Q: The target is the cytoplasmic chaperone TorD from Sphingomonas, or possibly one domain of it: MEQLSPTDALREAISRVGSQSAMGRLVGVTQAAVWGWLKLNKPLPAEHVLLVERETGIPKEVLRPDIYPDDSATPRASLEPAR

The starting binder is a nanobody: QVQLVESGGGLVQAGDSLRLSCAASGRTSDRDDMGWFRQALGKEREFVAVIGWSGNLTYYTDSVKGRFTISRDNAKNTVYLQMNSLKPEDTAVYYCARRPPRTLGSITRPGGMSYWGQGTQVTVSS

This is the structural model for those sequences.
């Protein structure tokens, strides 16, 4: 099974919070901003990741694998660039 | 209010497979997240694998990726861990855990889980 994409993790997070408007209230942005992330297939912005992990349970490593590599506080860029 | 019972543990040799099961009873929800954690002698309980209520959210600790598969069967109120290519370092007590909706904290942390099973011993000899 392939890991959930960062955009799909954002959709799961929004579903868990209840709505795009509820996500906007949680992270301090407008609903339009949340909609814009989804329209452009963006991941959750980095500054919101730890709050959203706490509130939804979705691991930061799933929300932003580019920032939080698996099982490590140490960046894994040298091991992951080719994938 | 929720009881979790693990089964399927045992003593096996390196390279063998085991399948753990965890059945829930009581007031459960189809929107519960589920997971497996393990605790080796003298170590803290650690995350192994979790599965979200939709089945699309799965996440594994690095050391088990490609060898272990978590799955769930909501009709049977059961979560499974298929463990292939077992290694001696997989030796631990394996705990099933369950997390209702709106629980705070990451599903990869013990503190993010609300209900725990009693554990089942898995021992992998070389």
């Amino acid at each position: 099974m392939e890991q959930l994409s960062p955009t799909d993790a954002l959709r799961e997070a929004i579903s868990r919070v209840g709505s795009q408007s509820a996500m906007g209230r949680l992270v301090g942005v407008t609903q339009a901003a949340v909609w814009g992330w989804l329209k452009l297939n963006k991941p959750l912005p980095a500054e919101h990741v730890l709050l959203v992990e706490r509130e939804t349970g979705i691991p930061k490593e799933v929300l932003r694998p580019d920032i939080y590599p698996d099982d490590s506080a140490t960046p894994r860029a040298s091991l992951e660039p080719a994938r | 209010q929720v009881q979790l019972v693990e089964s399927g543990g045992g003593l096996v040799q390196a390279g063998d497979s085991l399948r753990l099961s965890c059945a829930a009873s009581g007031r459960t929800s189809d929107r519960d997240d589920m997971g497996w954690f393990r605790q080796a002698l003298g170590k803290e309980r650690e995350f192994v694998a979790v599965i979200g209520w939709s089945g699309n959210l799965t996440y594994y600790t690095d050391s088990v990726k490609g060898r272990f598969t978590i799955s769930r069967d909501n009709a049977k109120n059961t979560v499974y861990l298929q463990m292939n290519s077992l290694k001696p370092e997989d030796t631990a007590v394996y705990y099933c855990a369950r997390r209702p909706p709106r629980t705070l904290g990451s599903i990869t942390r013990p503190g993010g889980m609300s209900y725990w099973g009693q554990g089942t011993q898995v021992t992998v000899s070389s």

How does it sit?

A: The structures and binding effects described here all come from computation, not measurement. Numbering runs sequentially along each chain, without an antibody scheme.

Binder D33 in CDR1 and W53 in CDR2 meet the target's helical R16. Binder L57 and Y59, also in CDR2, lie against a patch around target V62, while framework residues 61, 62 and 65 reach target D70 and D71. CDR3 residues 104 to 108 follow the target from E53 to P59, where a helix gives way to a loop.

Q: The first mutant has S to N at position 54 and L to F at position 104. Binder S54 grazes target E12, and L104 rests on target E55. What happens?

A: Predicted binding is greatly reduced, and no reliable pose emerges. Both side chains grow, so crowding is possible, but neither substitution can be singled out.

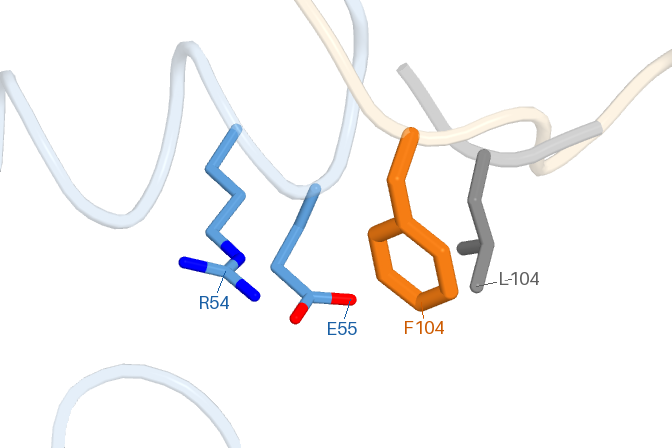
L to F at position 104 near target R54 and E55, with the old side chain gray, the new one orange and target residues blue. Throughout, dashed lines are the polar contacts of just the one model drawn; some don't hold up in repeat predictions, and the text doesn't count them.

Q: What about M to A at position 34 with T to V at position 108? M34 in CDR1 has no lasting target contact, and T108 lies against target P59.

A: This mutant outperforms the start in silico and becomes the best design so far. V108 stays on P59, and trading a hydroxyl for a methyl plausibly suits the nonpolar proline ring. Binder Y59 leaves that proline, and binder R99 loses both its hydrogen bond to the target's T56 backbone and its proximity to the like-charged R16. A34 still makes no steady contact, but may share the credit.

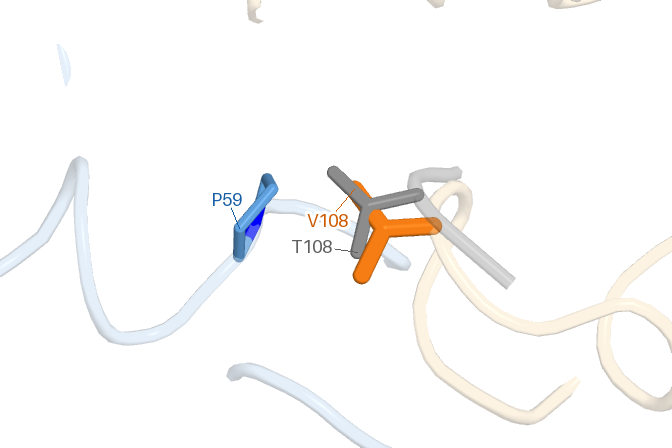
T to V at position 108 beside target P59.

Q: And V to F at position 108, where the valine touches target P59?

A: It is expected to be a much weaker binder than the best design so far, with no dependable placement. The aromatic ring may be too large for the space beside the proline.

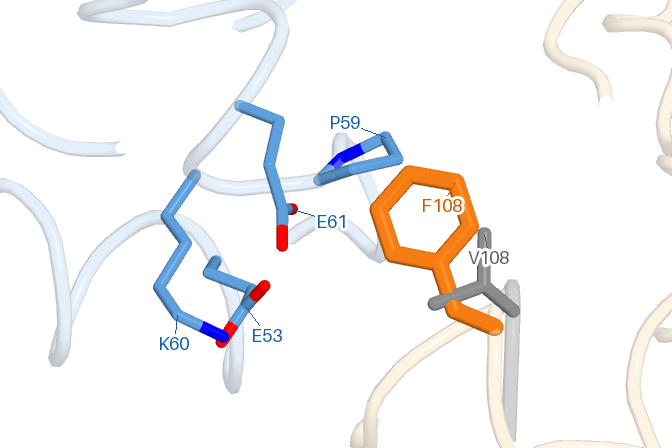
V to F at position 108, laid onto the earlier pose near target E53, P59, K60 and E61.

Q: How does V to W at position 108 fare, at the same P59 contact?

A: It is predicted to impair binding severely, again leaving the pose uncertain. Together, the two aromatic mutants suggest that this site needs a compact side chain.

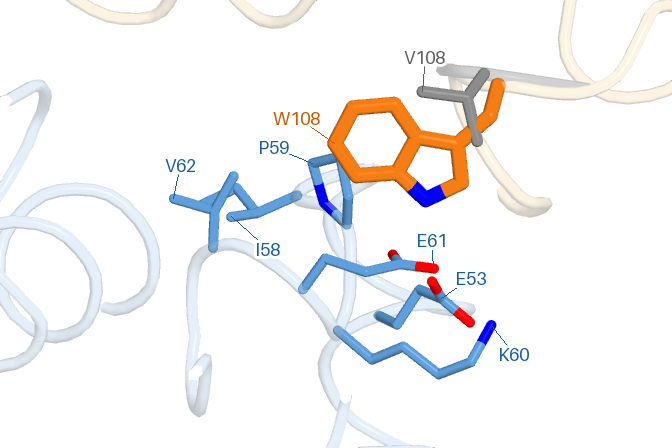
V to W at position 108, laid onto the earlier pose near target E53 and I58 to V62.

Q: Take W to K at position 53 with L to D at position 104. The tryptophan lies on target R16, and the leucine on target R54 and E55.

A: The pair underperforms badly in silico, and no convincing complex forms. Lysine would put positive charge near R16, and aspartate negative charge near E55. Either repulsion, or the lost packing surface, could be responsible.

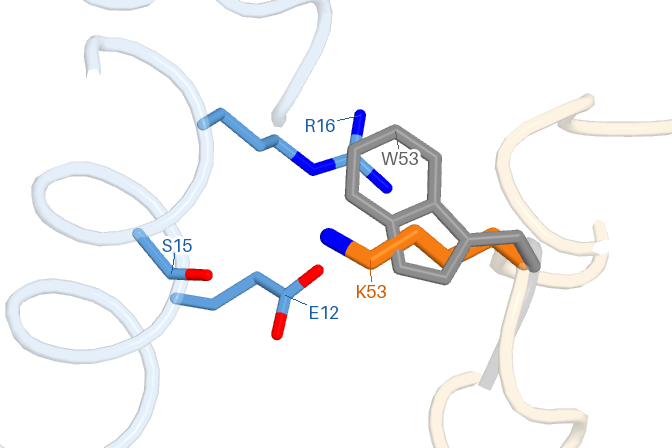
W to K at position 53, laid onto the earlier pose near target E12, S15 and R16.

Q: Binder D33 forms a salt bridge with target R16. What does D to W at position 33 do?

A: Predicted binding is sharply reduced, without a trustworthy pose. Tryptophan can stack on arginine, but here it removes the complementary charge and adds bulk that probably does not fit.

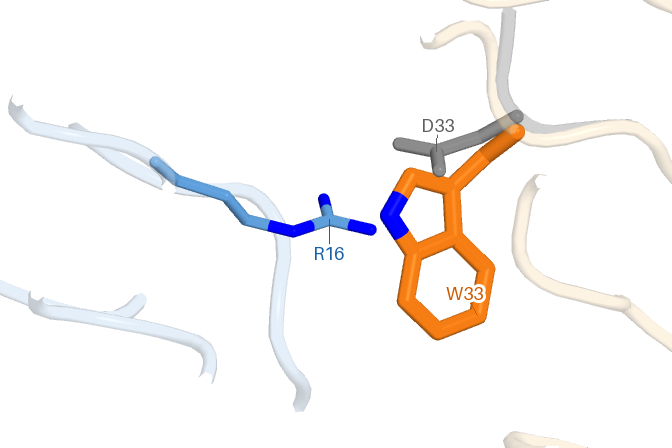
D to W at position 33, laid onto the earlier pose near target R16.

Q: Binder G105 makes a backbone-to-backbone hydrogen bond with target R54. What about G to D at position 105?

A: This is a far poorer predicted binder, with no settled position on the target. Aspartate might seem a natural partner for arginine, but the existing bond uses the main chain, and that close approach may depend on glycine.

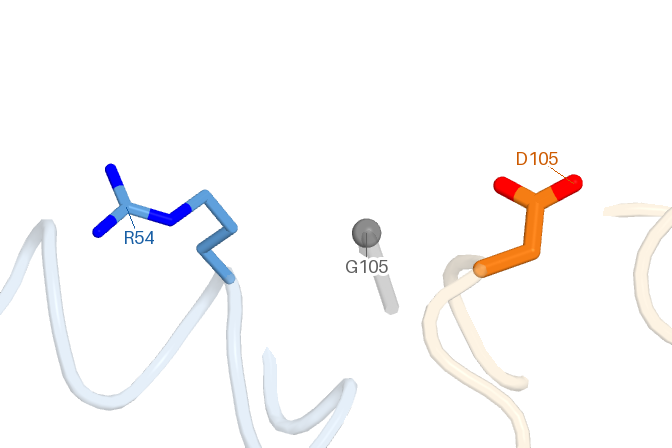
G to D at position 105 beside target R54.

Q: Consider I to V at position 107. The isoleucine lies against target G57 and P59, and its backbone bonds to that of G57.

A: The substitution is predicted to impair binding greatly, and the pose becomes unreliable. Valine is only one carbon smaller, so the size of the effect is hard to explain, though it may cover the target loop less well.

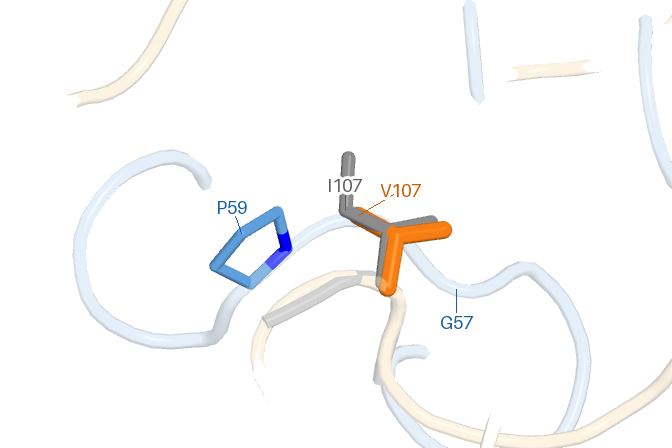
I to V at position 107, laid onto the earlier pose near target G57 and P59.

Q: What of Y to R at position 59? The tyrosine touches target E61, V62 and D70, and hydrogen-bonds to D70.

A: The mutant is expected to be a much weaker binder and finds no credible pose. Despite the acidic surroundings, a flexible positive side chain apparently cannot replace a flat ring with a well-placed hydroxyl.

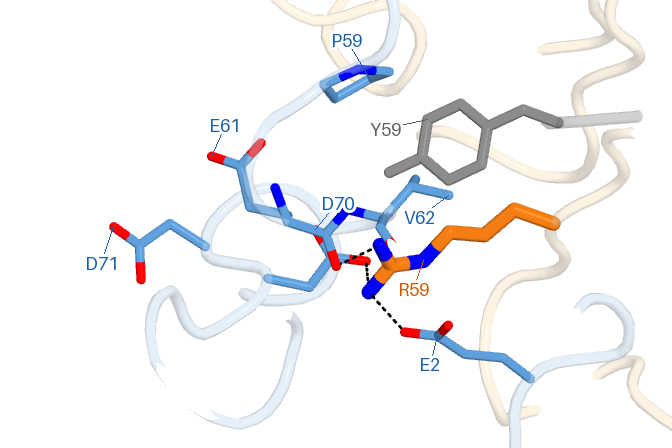
Y to R at position 59 near target P59, E61, V62, D70 and D71.

Q: And G to H at position 105, the glycine bonded to the backbone of target R54?

A: It underperforms heavily in silico, with no clear docking position. Aspartate and histidine differ chemically yet fare alike, which points to a lack of room or a backbone shape that needs glycine.

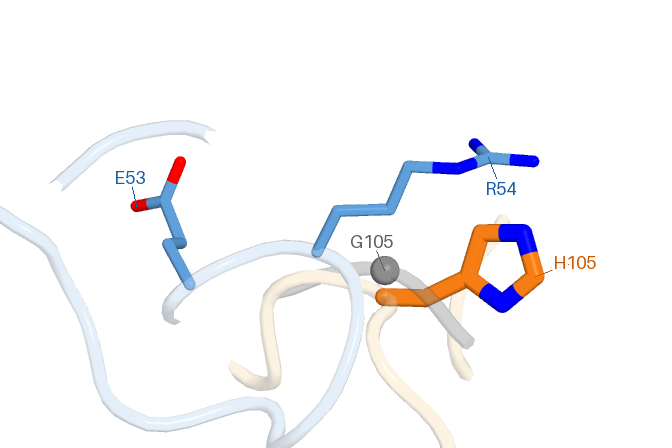
G to H at position 105, laid onto the earlier pose near target E53 and R54.

Q: How about I to M at position 107, where the isoleucine covers target G57 and P59?

A: Predicted binding is improved, and this becomes the best design so far, carrying A34 and V108 along. M107 keeps the same packing partners and the backbone bond to G57, while binder R99 is again near target R16. The contacts do not explain the gain, but a longer, unbranched side chain may settle over the loop more comfortably.

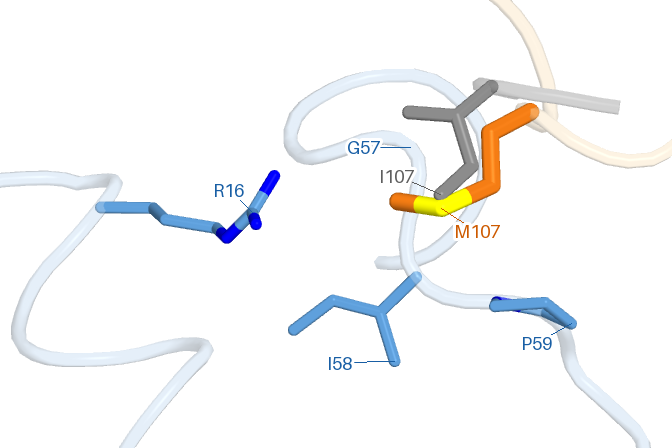
I to M at position 107, with target R16, G57, I58 and P59.

Q: What follows from Y to G at position 59? The tyrosine now lies against target E61 and V62 and still bonds to D70.

A: It is a much poorer predicted binder. The nanobody adopts a different pose, in which its G59 only brushes target Q3 and L4. That suggests the tyrosine helps fix the binder's orientation.

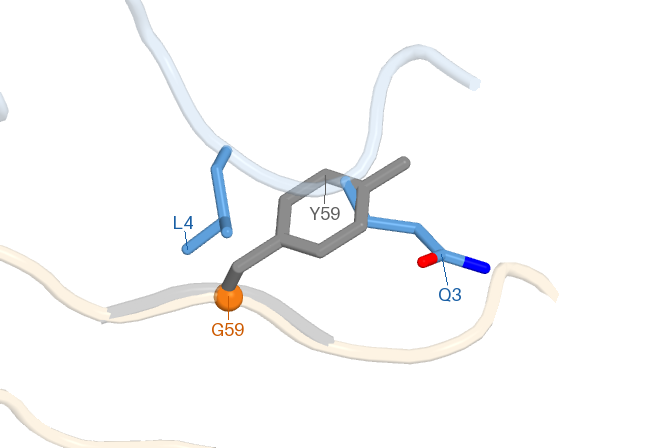
Y to G at position 59, with the old binder laid onto the new pose near target Q3 and L4.

Q: And G to E at position 111, a CDR3 residue with no steady target contact?

A: Predicted binding is essentially unchanged, so the substitution is not kept. The glutamate also stays clear of the target, which probably explains why its charge matters little.

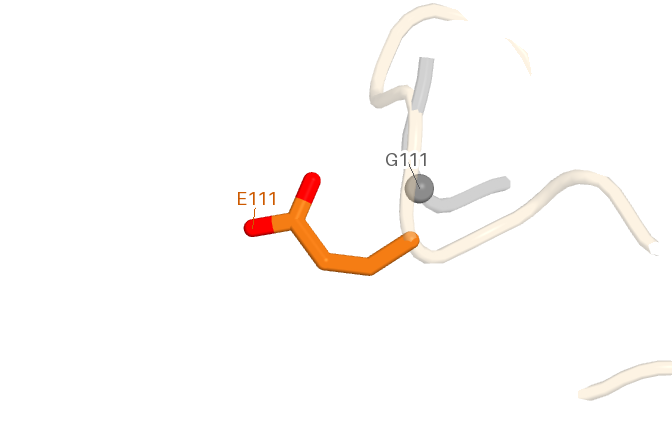
G to E at position 111, with no target residue close enough to draw.

Q: Binder R102 in CDR3 has no lasting contact either. What does R to S at position 102 do?

A: The mutant performs about equally in silico and is set aside. Serine gains no partner, and the arginine seems to contribute little.

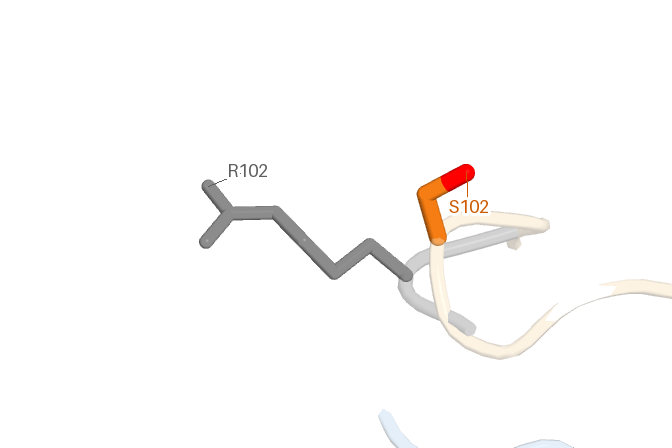
R to S at position 102, with no target residue within drawing range.

Q: What if R to S at position 102 comes with S to D at position 114, also away from the interface?

A: Again predicted binding is about the same, and neither is carried forward. Neither new residue engages the target. Binder Y59 gains packing against target D70, and binder R99 moves away from target R16, so easing that repulsion brings no evident benefit here.

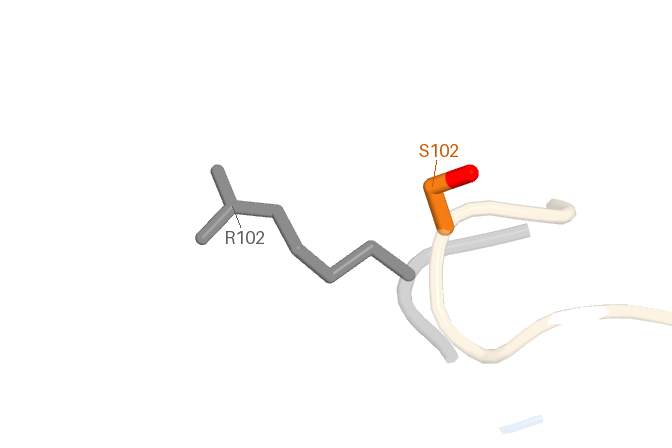
R to S at position 102 in the double mutant, with no target residue near enough to show.

Q: Binder S106 sits against target E53 and hydrogen-bonds to it. How does S to L at position 106 fare?

A: It is predicted to impair binding markedly, and no firm pose remains. Leucine cannot supply the hydroxyl bond, and its bulk likely crowds this stretch of CDR3.

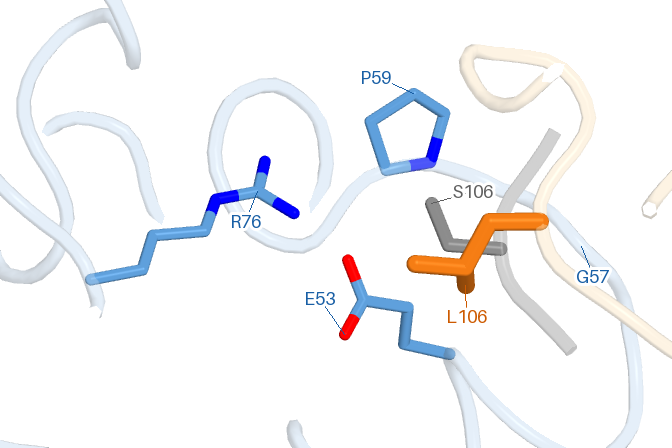
S to L at position 106 near target E53, G57, P59 and R76.

Q: Now take M to F at position 107 with G to N at position 112. The methionine contacts target G57 and P59, while the glycine has no steady partner.

A: This mutant is expected to be a far weaker binder. F107 retains the methionine's contacts, and N112 stays off the target. Binder L57 gains contact with target E12, but binder Y59 leaves target E61 and binder S106 loses its bond to target E53. The rigid ring may shift the interface, or losing glycine may reshape CDR3; the two cannot be separated.

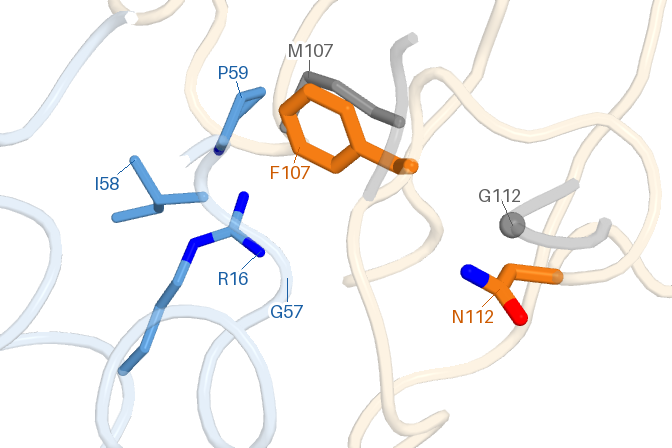
M to F at position 107 and G to N at position 112, with target R16, G57, I58 and P59.

Q: What about D to E at position 33 with N to V at position 56? The aspartate pairs with target R16, and the asparagine in CDR2 just reaches target L4.

A: Predicted binding is strongly reduced, and the placement is uncertain. Glutamate keeps the charge but may be too long for the salt bridge. The branched valine could equally distort CDR2.

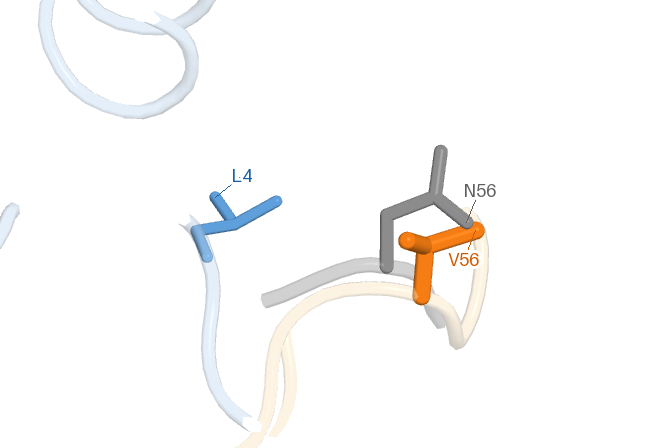
N to V at position 56, laid onto the earlier pose near target L4.

Q: And Y to M at position 59 with S to A at position 106? The tyrosine touches target E61 and V62 and bonds to D70, while the serine bonds to target E53.

A: The pair underperforms in silico, plainly though not drastically. M59 rests on target P59 and E61, A106 still touches E53, and binder R99 regains its bond to the target's T56 backbone. Both hydroxyl bonds are gone, which likely explains the decline, although their shares are unknown.

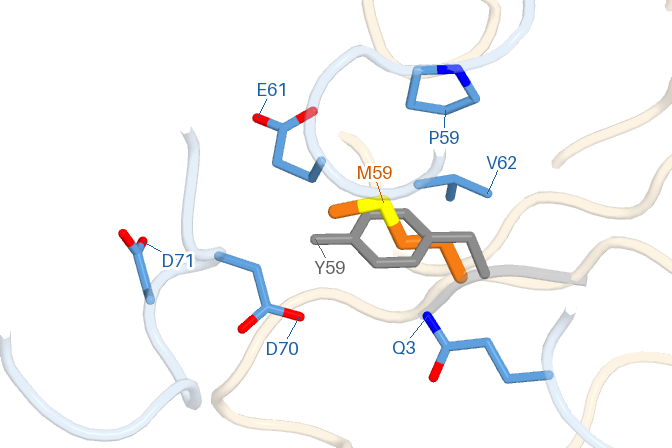
Y to M at position 59 near target P59, E61, V62 and D70.

Q: Which design comes out best overall?

A: The one with M to A at position 34, I to M at position 107 and T to V at position 108. It has a confidently modelled interface and is expected to be a much stronger binder than the start.

Its sequence is: QVQLVESGGGLVQAGDSLRLSCAASGRTSDRDDAGWFRQALGKEREFVAVIGWSGNLTYYTDSVKGRFTISRDNAKNTVYLQMNSLKPEDTAVYYCARRPPRTLGSMVRPGGMSYWGQGTQVTVSS

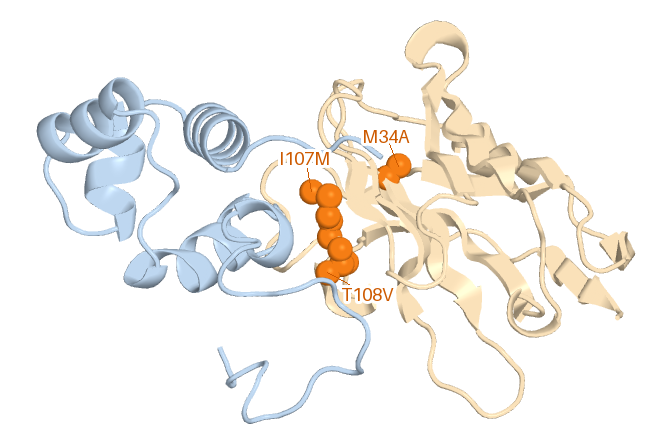
The final complex, with the target pale blue, the binder pale orange and the side chains that differ from the start as orange spheres.

Q: What does this target want from a binder?

A: The predictions favor a close-fitting CDR3 along target E53 to P59. That means glycine at binder position 105 for the backbone bond, a small hydrogen-bonding serine at 106, a flexible nonpolar methionine at 107 and a compact valine at 108. They also favor tyrosine at 59 for target E61, V62 and D70, and aspartate at 33 for target R16. Binder W53 and L104 are worth retaining, though they change only in paired substitutions.

They disfavor aromatics at 108, bulk at 105 or 106, valine at 107, and giving up the tyrosine for charge alone. The substitutions at 102, 111 and 114, away from the target, make little predicted difference.